# Molecular Recognition of a MarR-Family Regulator by a Helical Minibinder

The target is a MarR-family transcriptional regulator from Megasphaera, possibly a single domain of it; proteins of this family typically control bacterial genes by binding DNA. The partner is a minibinder of 71 residues. Nothing here was measured at the bench: both the structures and the effects of mutations are computed by a structure prediction model.

Target: MNYLHAGHDFGIINMRSQAYITEACQPWNLSYSEYVALMNLYDLDGCSQSELCKEMKADKALVARSLKTLEEKGYVCRRQKDGDRRFKFIYLTPKARGIQGELEGLLETWITYLVEGFEEAKRDEMFAMMHAVAERASNVSMSDVKNEGEMKR

Starting binder: DDLSDEEVDELIERFLVGETNAEQVRQLMRLIDNDPDVRRRYWKAFPEFVASGDGKFSKYSFLGPFSPFLS

Here is the predicted structure of the unmutated complex.
């Protein structure tokens, strides 16, 4: 396996997935970052912006811009808790709840397309291996990578 | 398309952070498919974006909960 080809393959999947989702979201006028924010909020309705940023593992400025535009489009509203102006909480509107099934369906449709033609057992194995790799990448620190390299000397 | 080099670079950057709309995405995909210079600029920007590790763009591209393989 050529490592450069694997990196490029991840790049293609990332690029085309974002393009697909953005185009499919045109009826609702959602950007990709707005789509991602909504998908997280379906599990985090009523969370703070700080909690959303942690869950998304995303830059605060990007999340703030996405929340502002989502609010302008009527998908979320932000409220202060009991008069405390320092803390804002983010709530899904009925408009956002009304499209949840359609947005979830976009992901299922895309993944089904990508894996069409693979035997079910191979798809399951591939997803399990990809999940394991993603978990390792999500939890790594630079010291962990350096220690592994030193052991292999 | 008649975009300047700066407009192409801005479109690529906006895409990498997930802030393009459907029209902009179609435009960028068309450019990547049909213009070797834009294709080269995208793939140059994408690896540098990923390799920075601490860059603003690398956080946006990979860390959203829209990882179909993490959820």
């Amino acid at each position: 396996m050529n490592y450069l080809h694997a990196g490029h393959d991840f790049g293609i999947i990332n690029m085309r997935s974002q393009a697909y989702i953005t185009e499919a979201c045109q009826p609702w006028n959602l950007s990709y970052s707005e789509y991602v924010a909504l998908m997280n909020l379906y599990d985090l309705d009523g969370c703070s912006q700080s909690e959303l940023c942690k869950e998304m593992k995303a830059d605060k400025a990007l999340v703030a811009r996405s929340l502002k535009t989502l609010e302008e489009k009527g998908y979320v509203c932000r409220r202060q808790k009991d008069g405390d102006r320092r803390f804002k909480f983010i709530y899904l509107t009925p408009k956002a709840r009304g499209i949840q099934g359609e947005l979830e369906g976009l992901l299922e449709t895309w993944i089904t397309y990508l894996v069409e033609g693979f035997e079910e057992a191979k798809r399951d194995e591939m997803f399990a291996m990809m999940h394991a790799v993603a978990e390792r990448a999500s939890n790594v620190s630079m010291s962990d990578v350096k220690n592994e390299g030193e052991m292999k000397r | 398309d008649d975009l300047s080099d700066e407009e192409v670079d801005e479109l690529i950057e906006r895409f990498l952070v997930g802030e393009t709309n459907a029209e902009q995405v179609r435009q960028l995909m068309r450019l990547i498919d049909n213009d070797p210079d834009v294709r080269r600029r995208y793939w140059k920007a994408f690896p540098e974006f990923v390799a920075s590790g601490d860059g603003k763009f690398s956080k946006y591209s990979f860390l959203g909960p829209f990882s179909p393989f993490l959820s």

The modelled site is mostly helical. Target residues G7 to Q26 form its core, joined by the stretch from Y32 to D43, the loop residues K57 to D59, and a more distant nonpolar group including L107, I111, L114, M130 and A134.

The binder brings three helices and a long C-terminal loop. In helix 1, F15 lies against the target's M15 and Q18. Just after it, G18 makes backbone hydrogen bonds with the target's Y32 and S33, and E19 forms a salt bridge with the target's R65. Helix 2 places V25, M29 and I32 along the target's M15, R16, A19 and T22, with D33 paired to the target's R16. Helix 3 adds Y42, W43 and F46. In the loop, P68 touches the target's L107 and L70 touches A134. This starting binder is the first current lead.

## 1. A22L, W43Y and F69V

This variant combines A22L in helix 2, W43Y in helix 3 and F69V in the C-terminal loop. It is predicted to be strongly deleterious, and the current lead stays. In the lead, A22 sits on the target's Q26, W43 covers the target's H8, G11, I12 and M15, and F69 only grazes H131. With all three mutations the model cannot place the binder reliably, so there are no new contacts to interpret, and the blame cannot be divided among them.

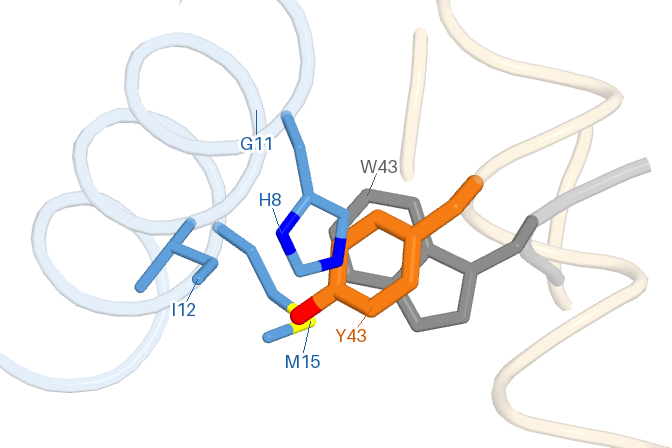
W43Y beside the target's H8, G11, I12 and M15, with the old side chain in gray, the new one in orange and target residues in blue. Throughout, dashed lines are the polar contacts of just the one model drawn; the text follows the consensus of the predictions, so the two can differ.

## 2. A22E

The single mutation A22E, in helix 2, is predicted to destabilize the complex, so the lead is unchanged. Alanine rests on the target's Q26; glutamate reaches both Q26 and E23. A likely reason is charge, since the new acid lies beside the target's own acidic E23. The binder also settles differently, with F46 gaining the target's N14 and F62 gaining M130, while L70 leaves A134.

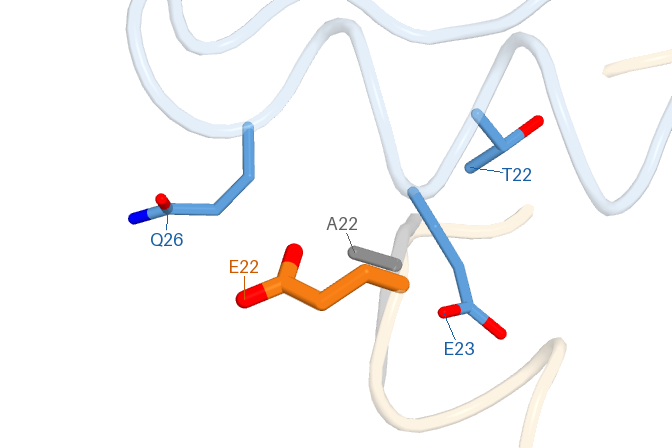
A22E near the target's T22, E23 and Q26.

## 3. P68A

P68A shortens a side chain in the C-terminal loop. It is predicted to be beneficial, and this variant becomes the current lead. The contacts do not explain why: P68 touches the target's L107, A68 has no lasting contact, and L70 loses A134. The one listed gain is F46 against the target's N14, as the binder shifts its position.

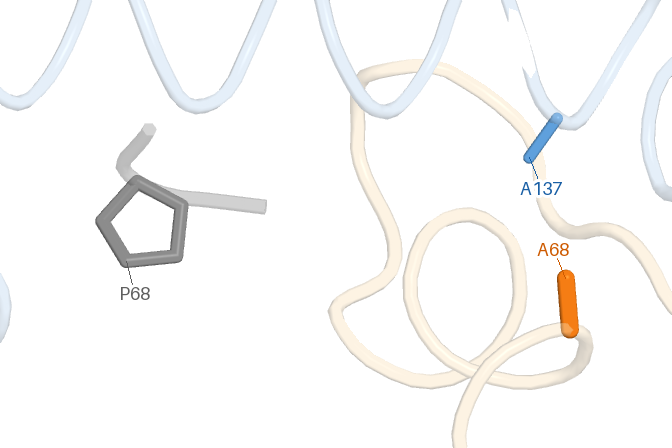
P68A near the target's A137, with the old binder superposed on the new pose.

## 4. K56I

K56I replaces a charged loop residue with a nonpolar one. Predicted affinity rises, and the variant is carried forward as the current lead. Lysine made only slight contact with the target's K57 and V140, whereas isoleucine settles against S33, V36 and L62. The gain may come partly from removing a positive charge close to the target's K57.

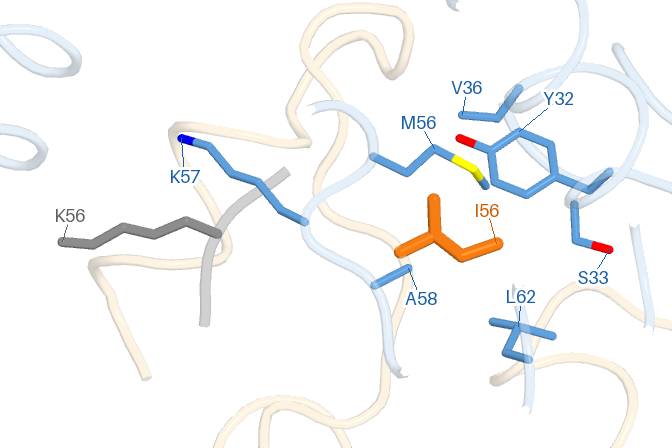
K56I among the target's Y32, S33, V36, M56, K57, A58 and L62, with the old binder superposed.

## 5. F69L

F69L, near the C-terminus, is predicted to be neutral, and the lead stays as it is. Neither phenylalanine nor leucine holds a lasting contact with the target here. The simplest inference is that exchanging one nonpolar side chain for another matters little where the target is hardly touched.

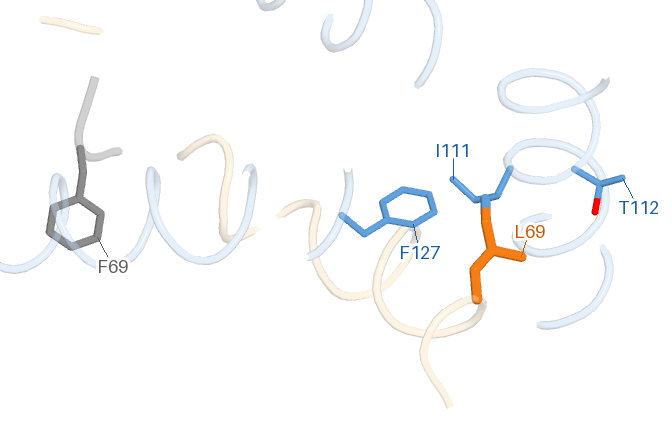
F69L near the target's I111, T112 and F127, with the old binder superposed.

## 6. F66I

The mutation F66I, in the same loop, makes no clear difference to predicted affinity, so the lead is retained. F66 only brushes the target's M130, while I66 moves onto F10 and N14. The new contacts bring no predicted gain, and nothing in them shows why.

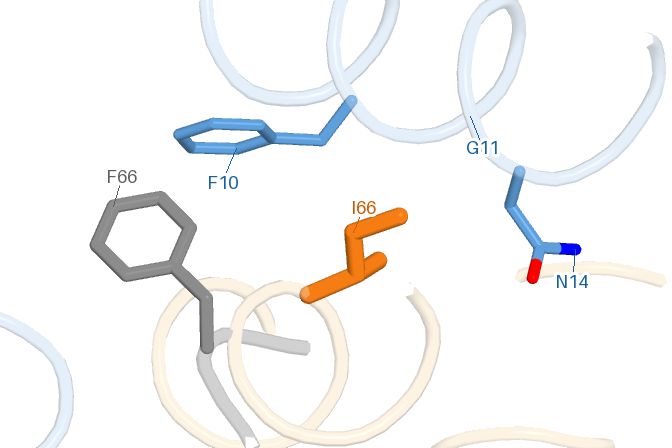
F66I near the target's F10, G11 and N14, with the old binder superposed.

## 7. M29W

M29W puts a large aromatic ring in the middle of helix 2. It is predicted to be strongly deleterious, and the lead does not change. Methionine lies against the target's M15, R16 and A19; tryptophan keeps the first two but loses A19. D33 also loses its salt bridge with the target's R16. Loop residues L63 and P65 pick up the target's N14 and A134, evidently without compensating. The indole is probably too bulky for this part of the helical surface.

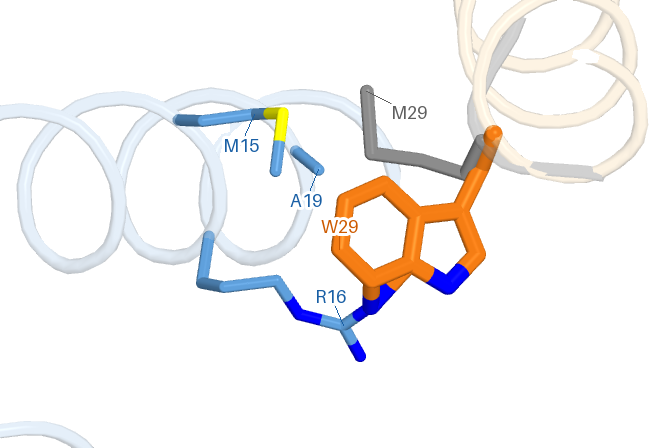
M29W against the target's M15, R16 and A19.

## 8. L63E

With L63E, a nonpolar loop residue becomes acidic. The mutation is predicted to be neutral, leaving the lead in place. L63 sits on the target's F10 and M130, and E63 has no lasting contact. F62 next door moves onto F10, which may offset part of the loss by keeping a nonpolar group there.

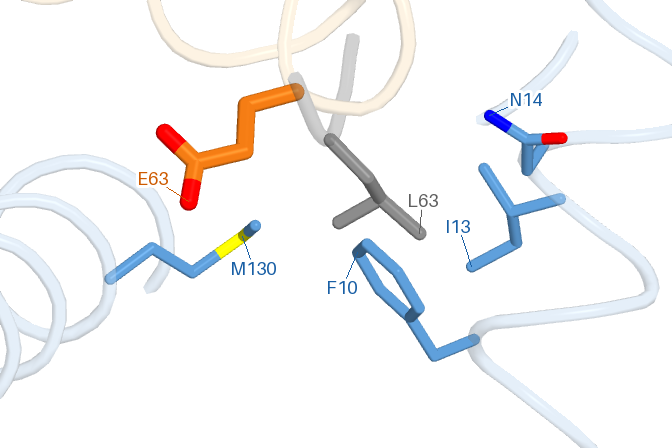
L63E near the target's F10, I13, N14 and M130.

## 9. S58K

S58K changes a small polar residue in the loop after helix 3. Predicted affinity falls, and the lead is kept. S58 hydrogen-bonds to the target's N40 and pairs through its backbone with M56. K58 loses these interactions and lies against the target's K57 instead. Two like charges side by side are a plausible cause.

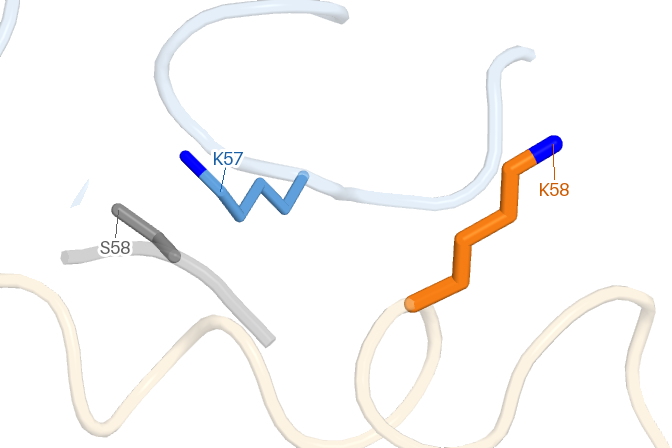
S58K beside the target's K57, with the old binder superposed.

## 10. L70I

L70I, next to the C-terminal residue, is predicted to be neutral, and the lead remains. Neither side chain has a lasting contact with the target, and the two are close in size and equally nonpolar, so a small effect is unsurprising.

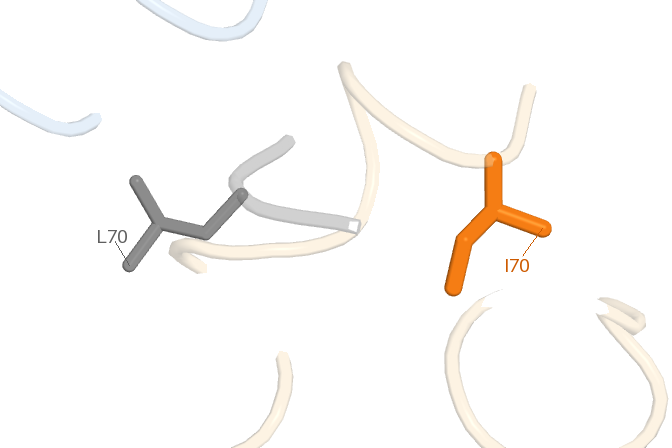
L70I, with the old binder superposed and no target residue close enough to be drawn.

## 11. I56N, S58D and F66L

Three loop mutations, I56N, S58D and F66L, are made together. The set is predicted to be neutral, and the lead is not replaced. I56 sits firmly on the target's S33, V36 and L62, where N56 makes only light contact. D58 preserves serine's hydrogen bond to the target's N40 and its backbone pairing with M56. L66 gains G7 and F10, while Y60, L63 and P65 gain V36, N14 and A134. Gains and losses may cancel, but the individual effects cannot be separated.

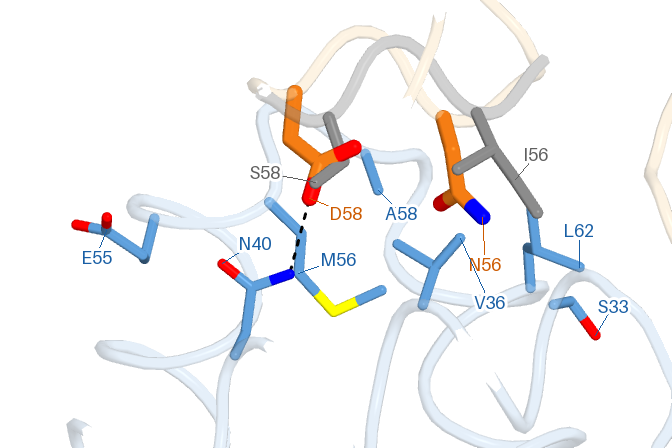
I56N and S58D near the target's S33, V36, N40, E55, M56, A58 and L62.

## 12. V17L, T20V and F57R

This variant joins V17L at the end of helix 1, T20V in the loop that follows and F57R in the later loop. The combination is predicted to stabilize the complex and becomes the current lead. L17 and V20 touch the target only lightly, as their predecessors did. R57 keeps the backbone pairing with the target's M56 and K57 and adds side-chain contact with K57, a like charge that does not obviously help. Elsewhere, F62 gains L114 and D54 moves away from the target's acidic D59, while F15 loses a backbone hydrogen bond to Q18 and W43 loses M15. Which mutation matters remains open.

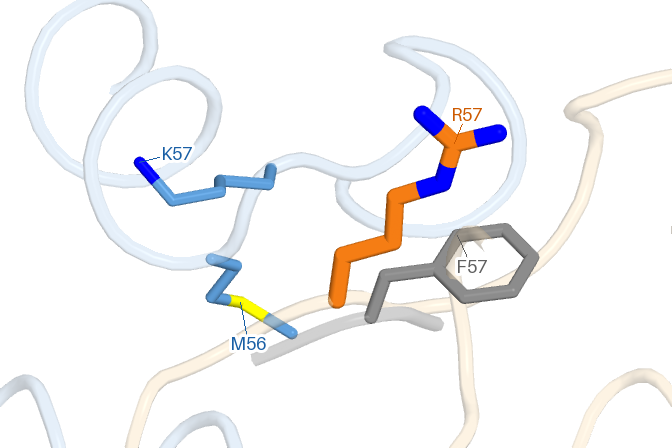
F57R beside the target's M56 and K57.

## 13. F69L

F69L is tried again, now in the new lead. Once more it is predicted to be neutral, and the lead stands. L69 gains the target's I111 and W43 regains M15, but F62 gives up I13 and L114, and L70 gives up F10. One set of nonpolar contacts seems to be traded for another.

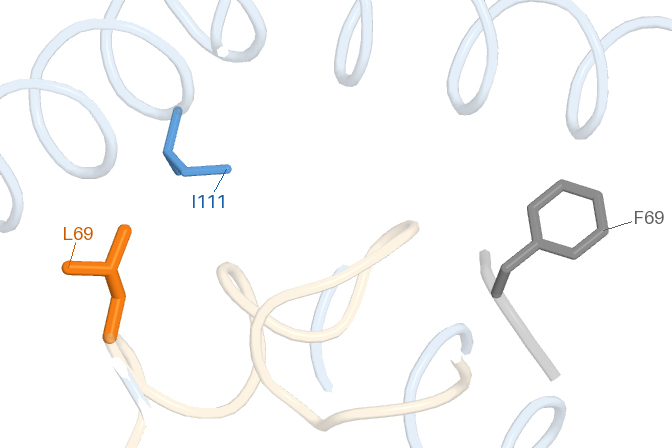
F69L near the target's I111, with the old binder superposed.

## 14. S58T, F69K and L70A

S58T, F69K and L70A alter the loop at three points. Together they are predicted to be deleterious, and the lead is unchanged. T58 retains the hydrogen bond to the target's N40 and adds V36, but the backbone pairing with M56 disappears. K69, like F69, has no lasting contact, and A70 loses F10. F62 also leaves I111 and L114, and F66 leaves F10. Reduced nonpolar contact is a reasonable explanation, though no single mutation can be blamed.

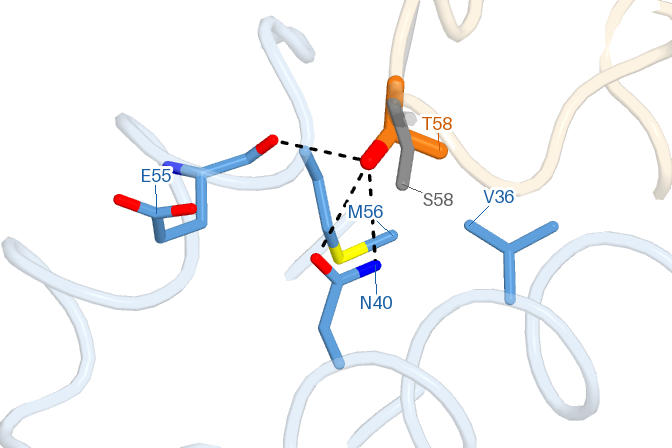
S58T near the target's V36, N40, E55 and M56.

## 15. Q24E

Q24E adds a negative charge to helix 2. It is predicted to be neutral, and the lead is retained. Residue 24 has no lasting contact with the target in either form, which fits the small effect. W43 regains M15, while F62 loses L114 and L70 loses F10.

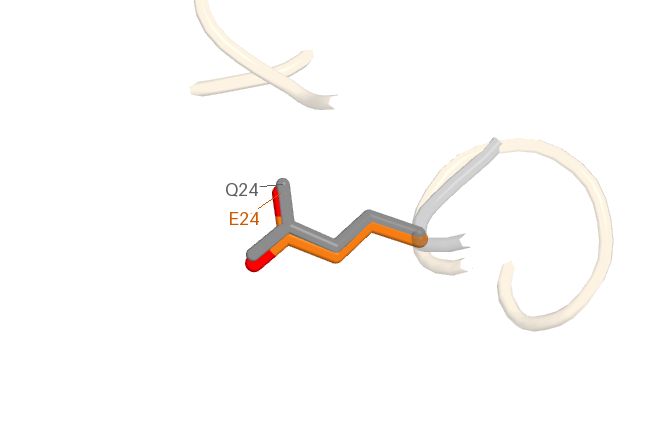
Q24E, with no target residue close enough to be drawn.

## 16. I56M

I56M exchanges one nonpolar side chain for a longer one. Predicted affinity is essentially unchanged, so the lead stays. M56 keeps the target's S33, V36 and L62 and extends to Y32, M56 and A58. Against that, F62 loses L114 and D54 again lies near the like-charged D59. The extra reach brings no predicted advantage.

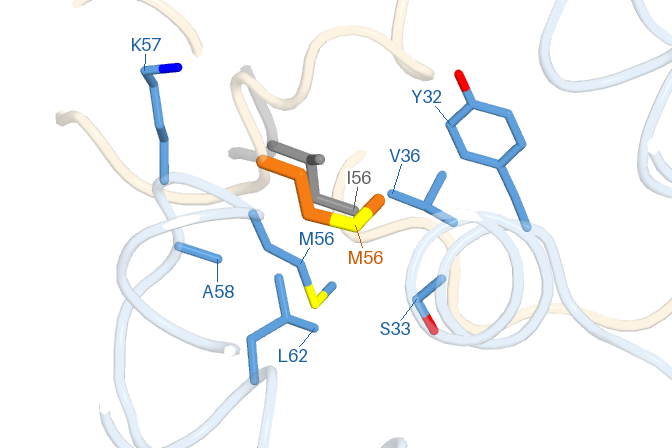
I56M among the target's Y32, S33, V36, M56, K57, A58 and L62.

## 17. V20A, W43L and L63F

The mutations here are V20A after helix 1, W43L in helix 3 and L63F in the C-terminal loop. Together they are predicted to destabilize the complex, and the lead holds. A20 touches the target as lightly as V20. L43 keeps H8 and G11 but loses I12, and F63 trades I13 for F10 and M130. The binder shifts, and F62 loses I13, I111 and L114 while P65 gains L107 and I111. Loss of tryptophan's broad aromatic surface may contribute, but the variant does not isolate it.

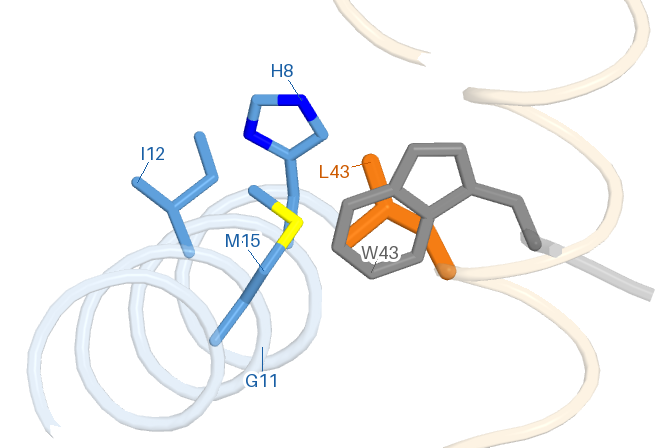
W43L near the target's H8, G11, I12 and M15.

## The final design

The best design is the variant from section 12, carrying P68A, K56I, V17L, T20V and F57R. Its predicted affinity is far higher than that of the starting binder.

Final binder: DDLSDEEVDELIERFLLGEVNAEQVRQLMRLIDNDPDVRRRYWKAFPEFVASGDGIRSKYSFLGPFSAFLS

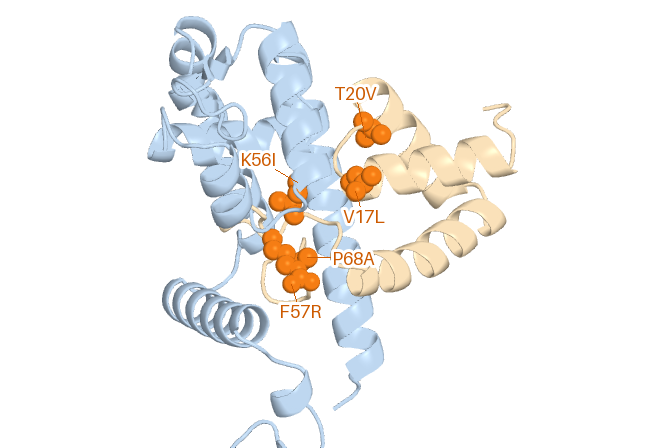
The whole final complex, with the target in pale blue, the binder in pale orange and the side chains that differ from the start as orange spheres.

## What this target wants from a binder

The predictions favor a medium-sized, flexible nonpolar residue at binder position 29, against the target's M15, R16 and A19; tryptophan there is strongly disfavored. Position 22 favors small, uncharged alanine: glutamate beside the target's E23 is unfavorable, and leucine appears only in a failed combination. Tryptophan at 43 looks worth keeping over the target's H8, G11 and I12, although both replacements were tested alongside other mutations.

Near the target's K57, added lysine is best avoided. Position 56 favors isoleucine or methionine over lysine, and asparagine is tolerated within a combination. Position 58 favors serine, which bonds to the target's N40; aspartate is tolerated in a combination, and threonine's effect is unresolved. R57 belongs to a favorable combination, so its own value is unknown.

In the C-terminal loop, alanine is favored over proline at 68, for reasons the contacts do not show. Positions 66, 69 and 70 accept conservative nonpolar exchanges, and 63 even accepted glutamate in an earlier lead. F62 contacts the target's I13, L107, W110, I111 and L114 in the final model, but was never mutated. Nor were E19 and D33, whose acidic side chains pair with the target's R65 and R16, or K59, which pairs with D43. Keeping these matched charges is a sensible default, not a tested rule.